Nanobody substitutions against a family 16 glycosyl hydrolase

The nanobody covers a patch of strands and loops on a family 16 glycosyl hydrolase from Pseudomonadota, a surface that mixes aromatic side chains with charged and polar ones. All structures and binding effects described here are computed, and none has been checked by experiment.

Target sequence: MILQSNSKLIFEDNFDGPALDINKWLPNYLPHWSSLELSAASYEITDKKLRLFISENQQYWSPEFDGENKVSGIQTGHFAGPLNSPHGQHRFRAGLTVKSEVPEMQLFLPQYCRLDIRVRAKLKPWNLAALWLIGFEDQPDHSGEITVFEIFGKSATEKEAQVGRGIKRINDPLLKDEFDDSVLPIDVSDWHVYSIDWSPNKIDFFTDGELVTTTTQSPNYPMQLMLNFYEFPHSGPKTPEQDAWMEVDFIRCFAQSE

Starting nanobody: QVQLQESGGGLVQAGSSLRLACAATGSISSIQFMGWYRQAPGKQRGMVAIISNSGITMYADSVKGRFTISRDNAKNTVYLQMNSLKPEDTATYYCHANDRLKSGVVTFGESYWGQGTQVTVSS

Here is the predicted structure of the unmutated complex.
């Protein structure tokens, strides 16, 4: 148990409104490397749950830079440089240029927090469900990633799942990749709570309240949430929407002060 | 770069067994998944079996209980033991590998394919 009674709630979404709260989420995935049309998420809110999925007619999110991958993602911030420039958040490969001018957004940019998210997922082998934080890049070097969970359908069964978490350097020279993808004895199609306790000197990672791993690499800059469901190239007919998705019951963040 | 070399295909009678091997060379330390896919004439390539870097396995329903995927880390080799072969298992079998994601962006790690090995099961 890591939450204390004096922790201040600084962000919450229980998905209990009739629509996604656009004051909290941009329902597009890194649109500066693509377009608002191609990067738009497929999602629905039903019975007080957010469901992210890949719709039947959904397009590749960035065919020029990321090939035949489809993503439904929602994010709490956005920053990019001018059209055709190489400047923007999360430069994930050489040769990126800004394809869309999307206004800067600072919807929720924590620096140090306890985060809890309650999730279940129905995954095919070609799916990935993930929550990660990336630097807002108030400076280009502030570009690291904290992975809260990264769950591939290829390594999730009814008895156990490989759940990735840790630090990815990206373009931050003060970080090094440090990633744990230990097998947990869980069925990810059941509800689980994934958590981090992100403090100045360390990050603790939890599943269902139990500590899984700790790192002493703690980014010291504002970061934004990236909540994503993926479909990779695969053979055969389109997966029915009811057969592959990620659902979120709630996400909550608490300040570390006090 | 990762290079994948398959071996072990052939022509066998129904009910027989075969063992396919796939040796991986090159920049293999980042490989997160390896596995086998197959393609029969006129059909799309489909997953047969996958093994993760931590040993979790996944099988297509049509092969569960008959095929076993395993990994020899010392040799960087993945095996597919195929028992109780049926004519429906006739296909070209391809070894496949994926790298780990370097970022949270979908640039799902590099995907590598072997040349394929033919398995033919006669009745």
């Amino acid at each position: 148990m890591i939450l204390q009674s004096n922790s201040k709630l600084i962000f919450e979404d229980n998905f209990d409104g009739p629509a996604l709260d656009i004051n909290k989420w941009l329902p597009n995935y890194l649109p500066h490397w693509s377009s608002l049309e191609l990067s738009a998420a497929s999602y629905e809110i039903t019975d007080k749950k957010l469901r992210l999925f890949i719709s039947e007619n959904q397009q590749y999110w960035s065919p020029e830079f990321d090939g035949e991958n489809k993503v439904s993602g929602i994010q709490t911030g956005h920053f990019a440089g001018p059209l055709n420039s190489p400047h923007g958040q999360h430069r994930f490969r050489a040769g990126l240029t800004v394809k869309s001018e999307v206004p800067e957004m600072q919807l929720f940019l924590p620096q140090y927090c306890r985060l809890d998210i309650r999730v279940r997922a129905k995954l095919k082998p070609w799916n990935l469900a993930a929550l990660w934080l990336i630097g807002f890049e108030d400076q280009p070097d502030h570009s690291g990633e904290i992975t809260v969970f990264e769950i591939f359908g290829k390594s999730a069964t009814e008895k156990e799942a490989q759940v990735g978490r840790g630090i990815k350097r990206i373009n931050d020279p003060l970080l090094k990749d440090e990633f744990d993808d230990s097998v947990l004895p869980i069925d990810v199609s059941d509800w689980h709570v994934y958590s981090i306790d992100w403090s100045p000197n360390k990050i603790d990672f939890f599943t269902d309240g139990e500590l899984v791993t700790t790192t002493t690499q703690s980014p010291n800059y504002p970061m934004q949430l990236m909540l994503n469901f993926y479909e990779f190239p695969h053979s055969g007919p389109k997966t029915p929407e009811q057969d592959a998705w990620m659902e979120v019951d709630f996400i909550r963040c608490f300040a570390q002060s006090e | 770069q990762v290079q994948l070399q398959e071996s072990g295909g052939g022509l066998v009678q129904a009910g027989s067994s075969l063992r396919l091997a796939c040796a991986a060379t090159g920049s293999i330390s980042s490989i997160q998944f390896m596995g086998w896919y197959r393609q029969a004439p006129g059909k799309q390539r489909g997953m047969v079996a996958i093994i993760s870097n931590s040993g979790i396995t996944m099988y297509a329903d049509s092969v569960k209980g008959r095929f076993t995927i395993s990994r020899d880390n010392a040799k960087n080799t993945v095996y597919l033991q195929m028992n109780s072969l049926k004519p429906e298992d006739t296909a070209t079998y391809y070894c496949h590998a994926n790298d780990r994601l370097k970022s949270g962006v979908v640039t799902f790690g590099e995907s590598y394919w072997g040349q394929g090995t033919q398995v033919t099961v006669s009745s």

Residues are numbered sequentially along each chain, not by an antibody scheme. Each step makes a pair of binder substitutions in the baseline, the best design so far.

Step 1. Q32H/K102Q changes CDR1 and CDR3. Q32 rests against target F152, while K102 only grazes target K168 and I170. Predicted binding is much weaker, and the baseline stays. The variant has no reliably modeled position on the target, so its contacts cannot explain the loss.

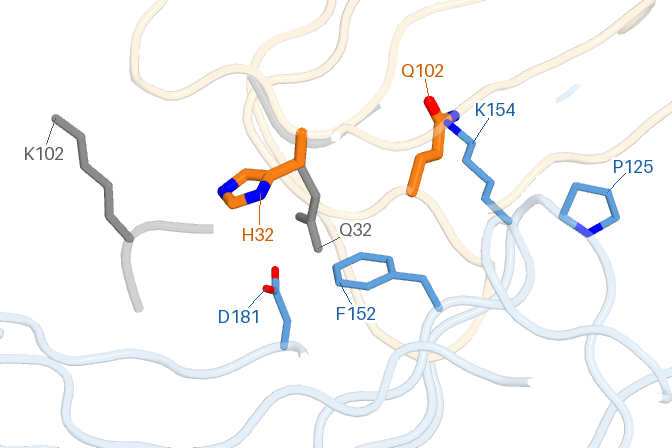
Overlay of Q32H/K102Q near target F152, K154 and D181, with old side chains in gray, new ones in orange and target residues in blue. In every panel, a dashed line is a polar contact in that particular model; a bond that most other predictions lack is treated as absent in the text.

Step 2. R100Y/V106Y alters CDR3, where R100 forms a salt bridge with target D181 and V106 lies against target Y230 and F232. The variant is a better predicted binder and becomes the baseline. Y100 meets target F152 and F232, Y106 lies against target R91 and F92, and binder V105 gains contact with target W132, I134 and M226. The added aromatic and nonpolar packing may outweigh the lost salt bridge and other losses, such as binder L101 leaving target F152.

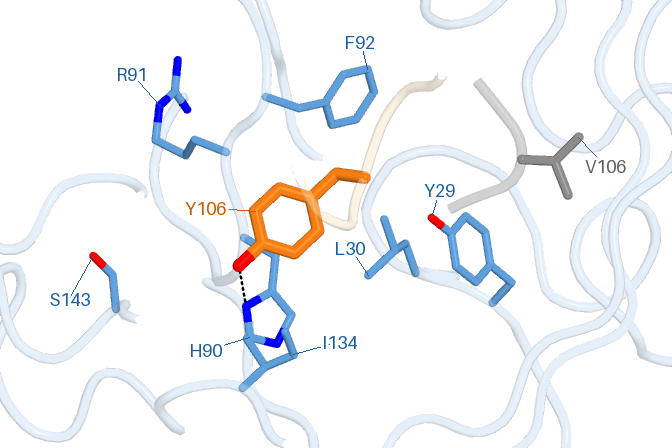
Overlay of V106Y with target H90, R91 and F92.

Step 3. I56L/Y106W replaces CDR2 residue I56, which touches target S155, E160, A161 and V183, and Y106, which touches target R91 and F92. The pair is predicted to be very harmful and is dropped. L56 keeps the same partners, whereas W106 trades target R91 for I170 and binder V105 loses target I134 and M226. The larger ring may unseat CDR3, though a poorer fit of leucine cannot be excluded.

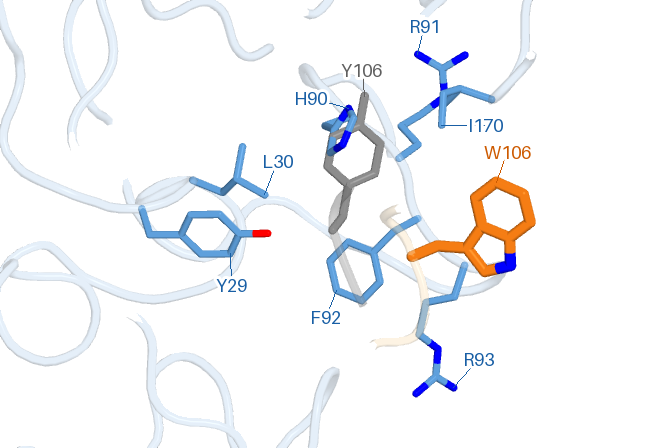
Y106W with target R91, F92 and I170.

Step 4. Y106V/F108Q restores the original valine and removes a CDR3 ring. In the baseline, Y106 contacts target R91 and F92, and F108 sits among target L128, F152, Y230 and F232. Predicted binding is stronger, so both substitutions are kept alongside Y100.

The binder shifts, and V106 takes over target L128, Y230 and F232. Q108 lies against target D66 and hydrogen-bonds to it through its own backbone. Binder T107 gains a backbone bond to target N69 and L101 regains target F152, while V105 gives up its step 2 gains. The loop seems to benefit from placing valine on the nonpolar patch and a polar residue at its rim.

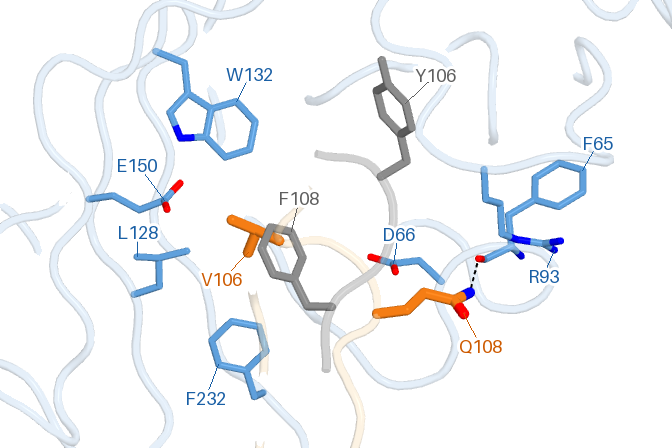
Overlay of Y106V/F108Q with target D66, L128, W132 and F232.

Step 5. S54T/Q108E modifies S54 in CDR2, which touches and hydrogen-bonds to target Q162, and Q108, which engages target D66. The pair is predicted to be harmless but brings no clear gain, leaving the baseline in place. T54 preserves the hydroxyl and its bond. E108 keeps the D66 contacts and also touches target G67. An acid is probably tolerated beside D66 because the hydrogen bond uses the binder's backbone.

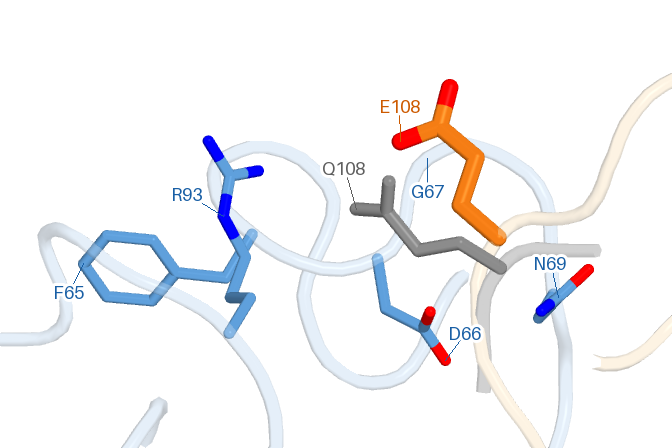
Q108E with target D66, G67 and N69.

Step 6. Y100E/T107N exchanges the ring lying on target F152 and F232, along with the threonine whose backbone bonds to target N69. This variant is a poorer predicted binder and is set aside. E100 finds no lasting partner. N107 bonds to target D66 and touches Y230, while binder V106 leaves target L128, Y230 and F232 for F92. A carboxylate likely suits the phenylalanine surface poorly, and the displaced valine may add to the cost.

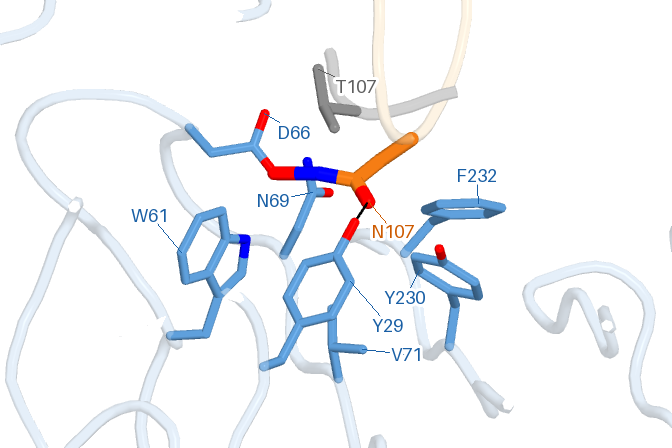
T107N with target D66, N69 and Y230.

Step 7. Y100V/L101F moves the aromatic ring one position along CDR3. Both old residues touch target F152, and Y100 also reaches F232. The change is predicted to destabilize the complex and is not kept. V100 retains only F152, and F101 lies instead against target K168, D177 and F179. Binder T107 and Q108 lose their backbone bonds to the target. A ring at 101 apparently does not make up for thinner coverage of F152 and F232.

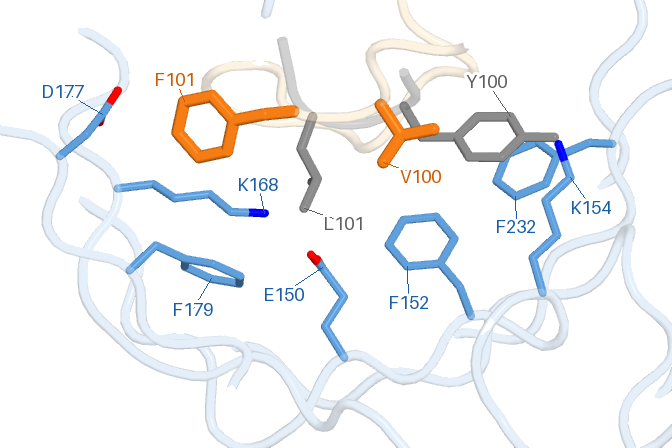
Y100V/L101F with target F152, K168, F179 and F232.

Step 8. F33V/L101F pairs the same change at L101, a partner of target F152, with a smaller residue in CDR1. There, F33 spans target F152, K154 and S155. The result is a much poorer predicted binder, and the baseline holds. No dependable binding arrangement emerges. Since L101F still allowed one in step 7, suspicion falls on losing the F33 ring, although the variants also differ at 100.

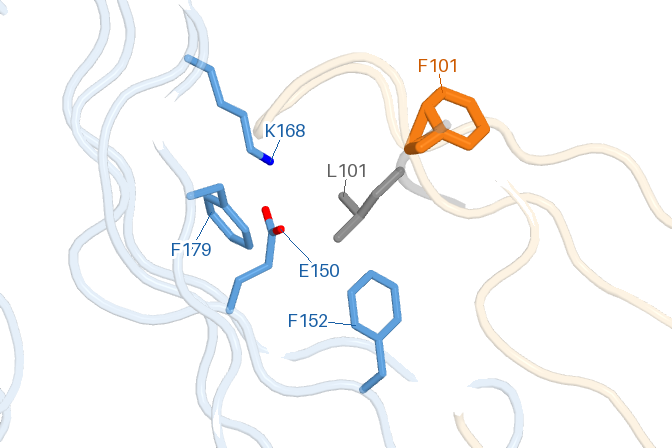
Overlay of L101F with target F152, K168 and F179.

Step 9. V105P/T107V flanks V106 in CDR3. V105 only brushes target H90, F92 and I170, and the T107 backbone bonds to target N69. Predicted binding is weaker, so neither substitution is retained. P105 touches target F92 and V107 touches Y230, but binder V106 loses target Y230 and F232, and the Q108 backbone bond disappears. Proline's rigidity or the loss of threonine's hydroxyl may favor a less suitable loop shape.

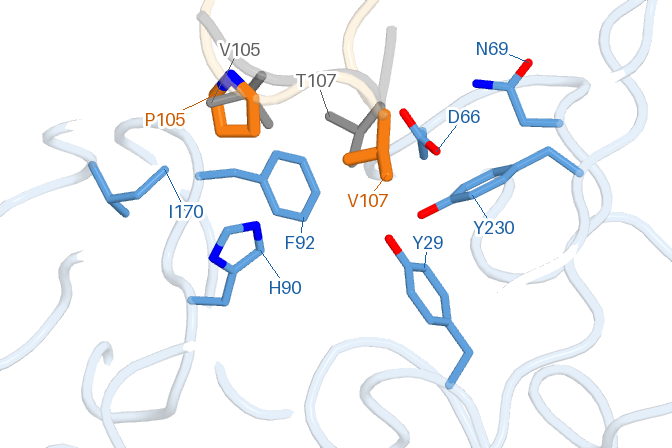
V105P/T107V with target N69, F92 and Y230.

Step 10. S52N/V106S changes S52 in CDR2, which hydrogen-bonds to target Q162, and V106, which nestles against target L128, Y230 and F232. The pair is predicted to destabilize the complex greatly and is discarded. N52 bonds to target S155 as well as Q162, but S106 makes no persistent contact, and binder L101 and T107 lose their partners. Serine is probably too small and polar for the patch valine occupied.

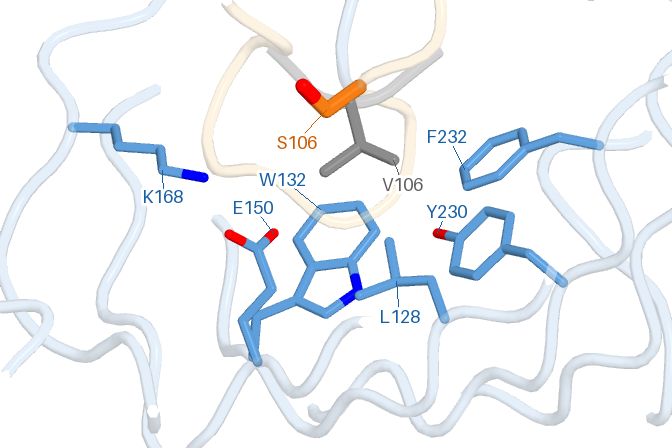
V106S with target L128, W132, Y230 and F232.

Step 11. Q32D/Q108L replaces Q32, now only lightly in contact with target F152, and Q108, the partner of target D66. Predicted binding falls sharply, and the baseline is unchanged. The binder shifts, with D32 close to target D181. L108 touches target N69 instead of D66, and binder T107 loses its backbone bond. Repulsion between the aspartates and lost hydrogen bonding at the rim could both contribute.

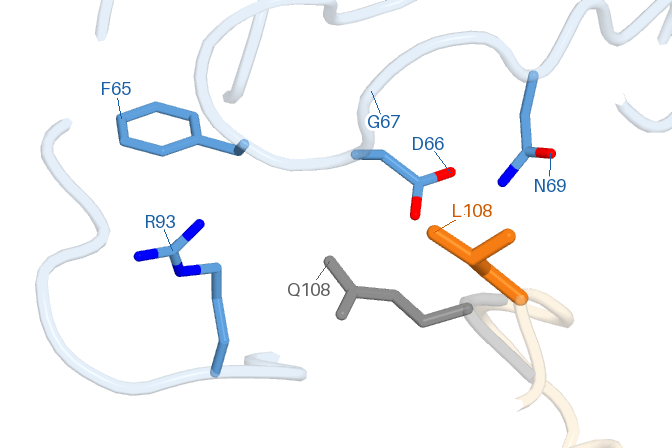
Q108L with target D66, G67 and N69.

Step 12. N98F/Q108F puts rings at CDR3 positions that hydrogen-bond to the target, N98 to K154 and Q108 to D66. These substitutions are predicted to be harmful and are not carried forward. Neither phenylalanine settles against the target, and binder L101, V106 and T107 also lose contacts. F108 does not recover the aromatic partners it had before step 4, so polar bonds appear to be surrendered with no packing in return.

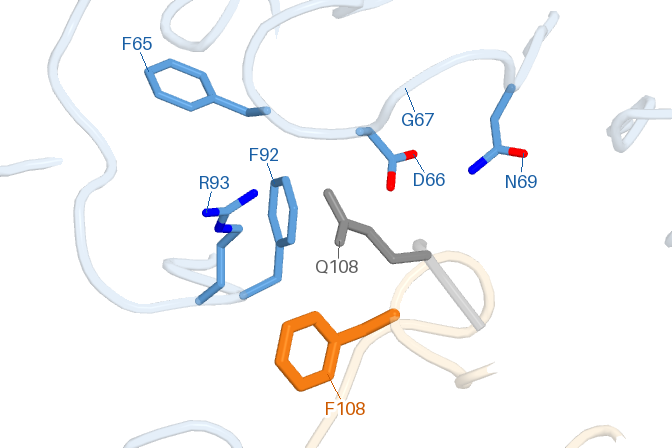
Q108F with target F65, D66 and N69.

Step 13. F33L/N53S shrinks F33, which covers target F152, K154 and S155, and CDR2 residue N53, which hydrogen-bonds to target Q162. The variant is a far poorer predicted binder, so the baseline remains. Its placement is too uncertain to assign contacts. Together with step 8, this suggests that smaller aliphatic residues cannot stand in for F33, though N53S may share the blame.

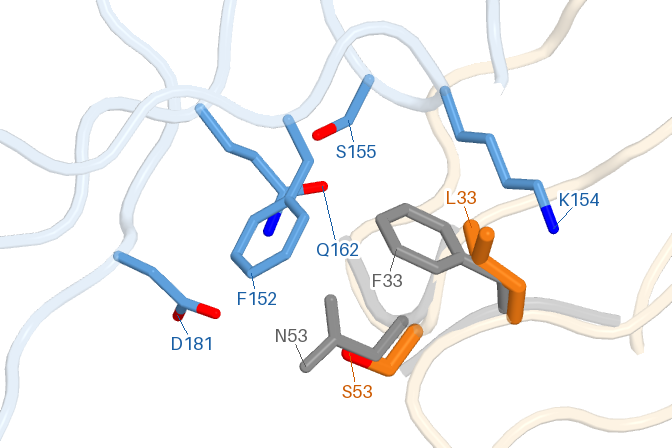
Overlay of F33L/N53S with target F152, K154, S155 and Q162.

Step 14. S54N/M58L changes the CDR2 end of the interface. S54 touches and hydrogen-bonds to target Q162, and M58 lies against target P125 and K154. The pair is predicted to stabilize the complex and becomes the baseline. N54 still touches Q162 but now bonds to both the side chain and backbone of target D181, to which binder N53 also bonds again. L58 keeps methionine's partners. The amide's longer reach is a plausible source of the gain, although the less flexible leucine may help too.

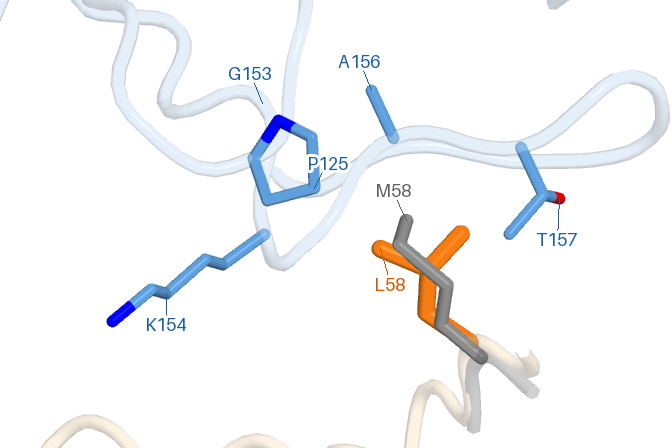
M58L with target P125, G153 and K154.

The best design overall comes from step 14 and carries S54N/M58L/R100Y/F108Q. It is a far better predicted binder than the start, with a confidently modeled interface.

Final nanobody: QVQLQESGGGLVQAGSSLRLACAATGSISSIQFMGWYRQAPGKQRGMVAIISNNGITLYADSVKGRFTISRDNAKNTVYLQMNSLKPEDTATYYCHANDYLKSGVVTQGESYWGQGTQVTVSS

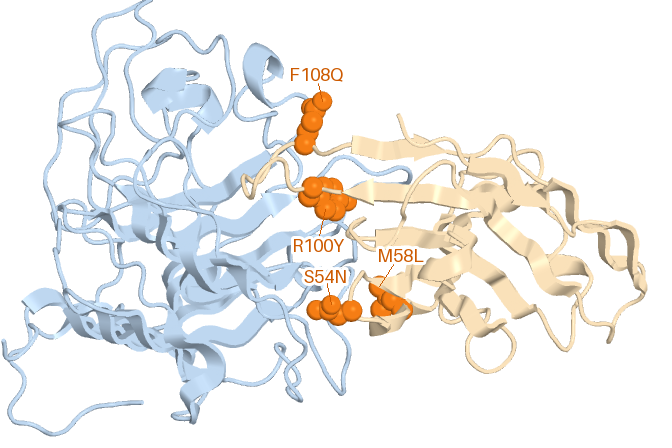
The final complex, with the target in pale blue, the binder in pale orange and side chains that differ from the start as orange spheres.

Because the substitutions came in pairs, preferences at single positions remain inferences. The predictions favor a binder that surrounds target F152 and K154, with aromatic rings at binder 33 and 100, leucine at 101 and a hydrogen-bonding asparagine at 98. In the final arrangement, a compact nonpolar valine at binder 106 fits against target L128, W132, Y230 and F232.

Around this center, the predictions favor polar binder residues S52, N53 and N54 facing target Q162 and D181, with aliphatic I56 and L58 packing nearby. At the other rim, glutamine or glutamate at binder 108 is compatible with a backbone bond to target D66.

The predictions argue against shrinking binder F33 or Y100, placing an acid at 32 or 100, and using serine or tryptophan at 106. They also disfavor bulky nonpolar residues at 98 and 108, and changes at 105 and 107 that draw V106 off its patch.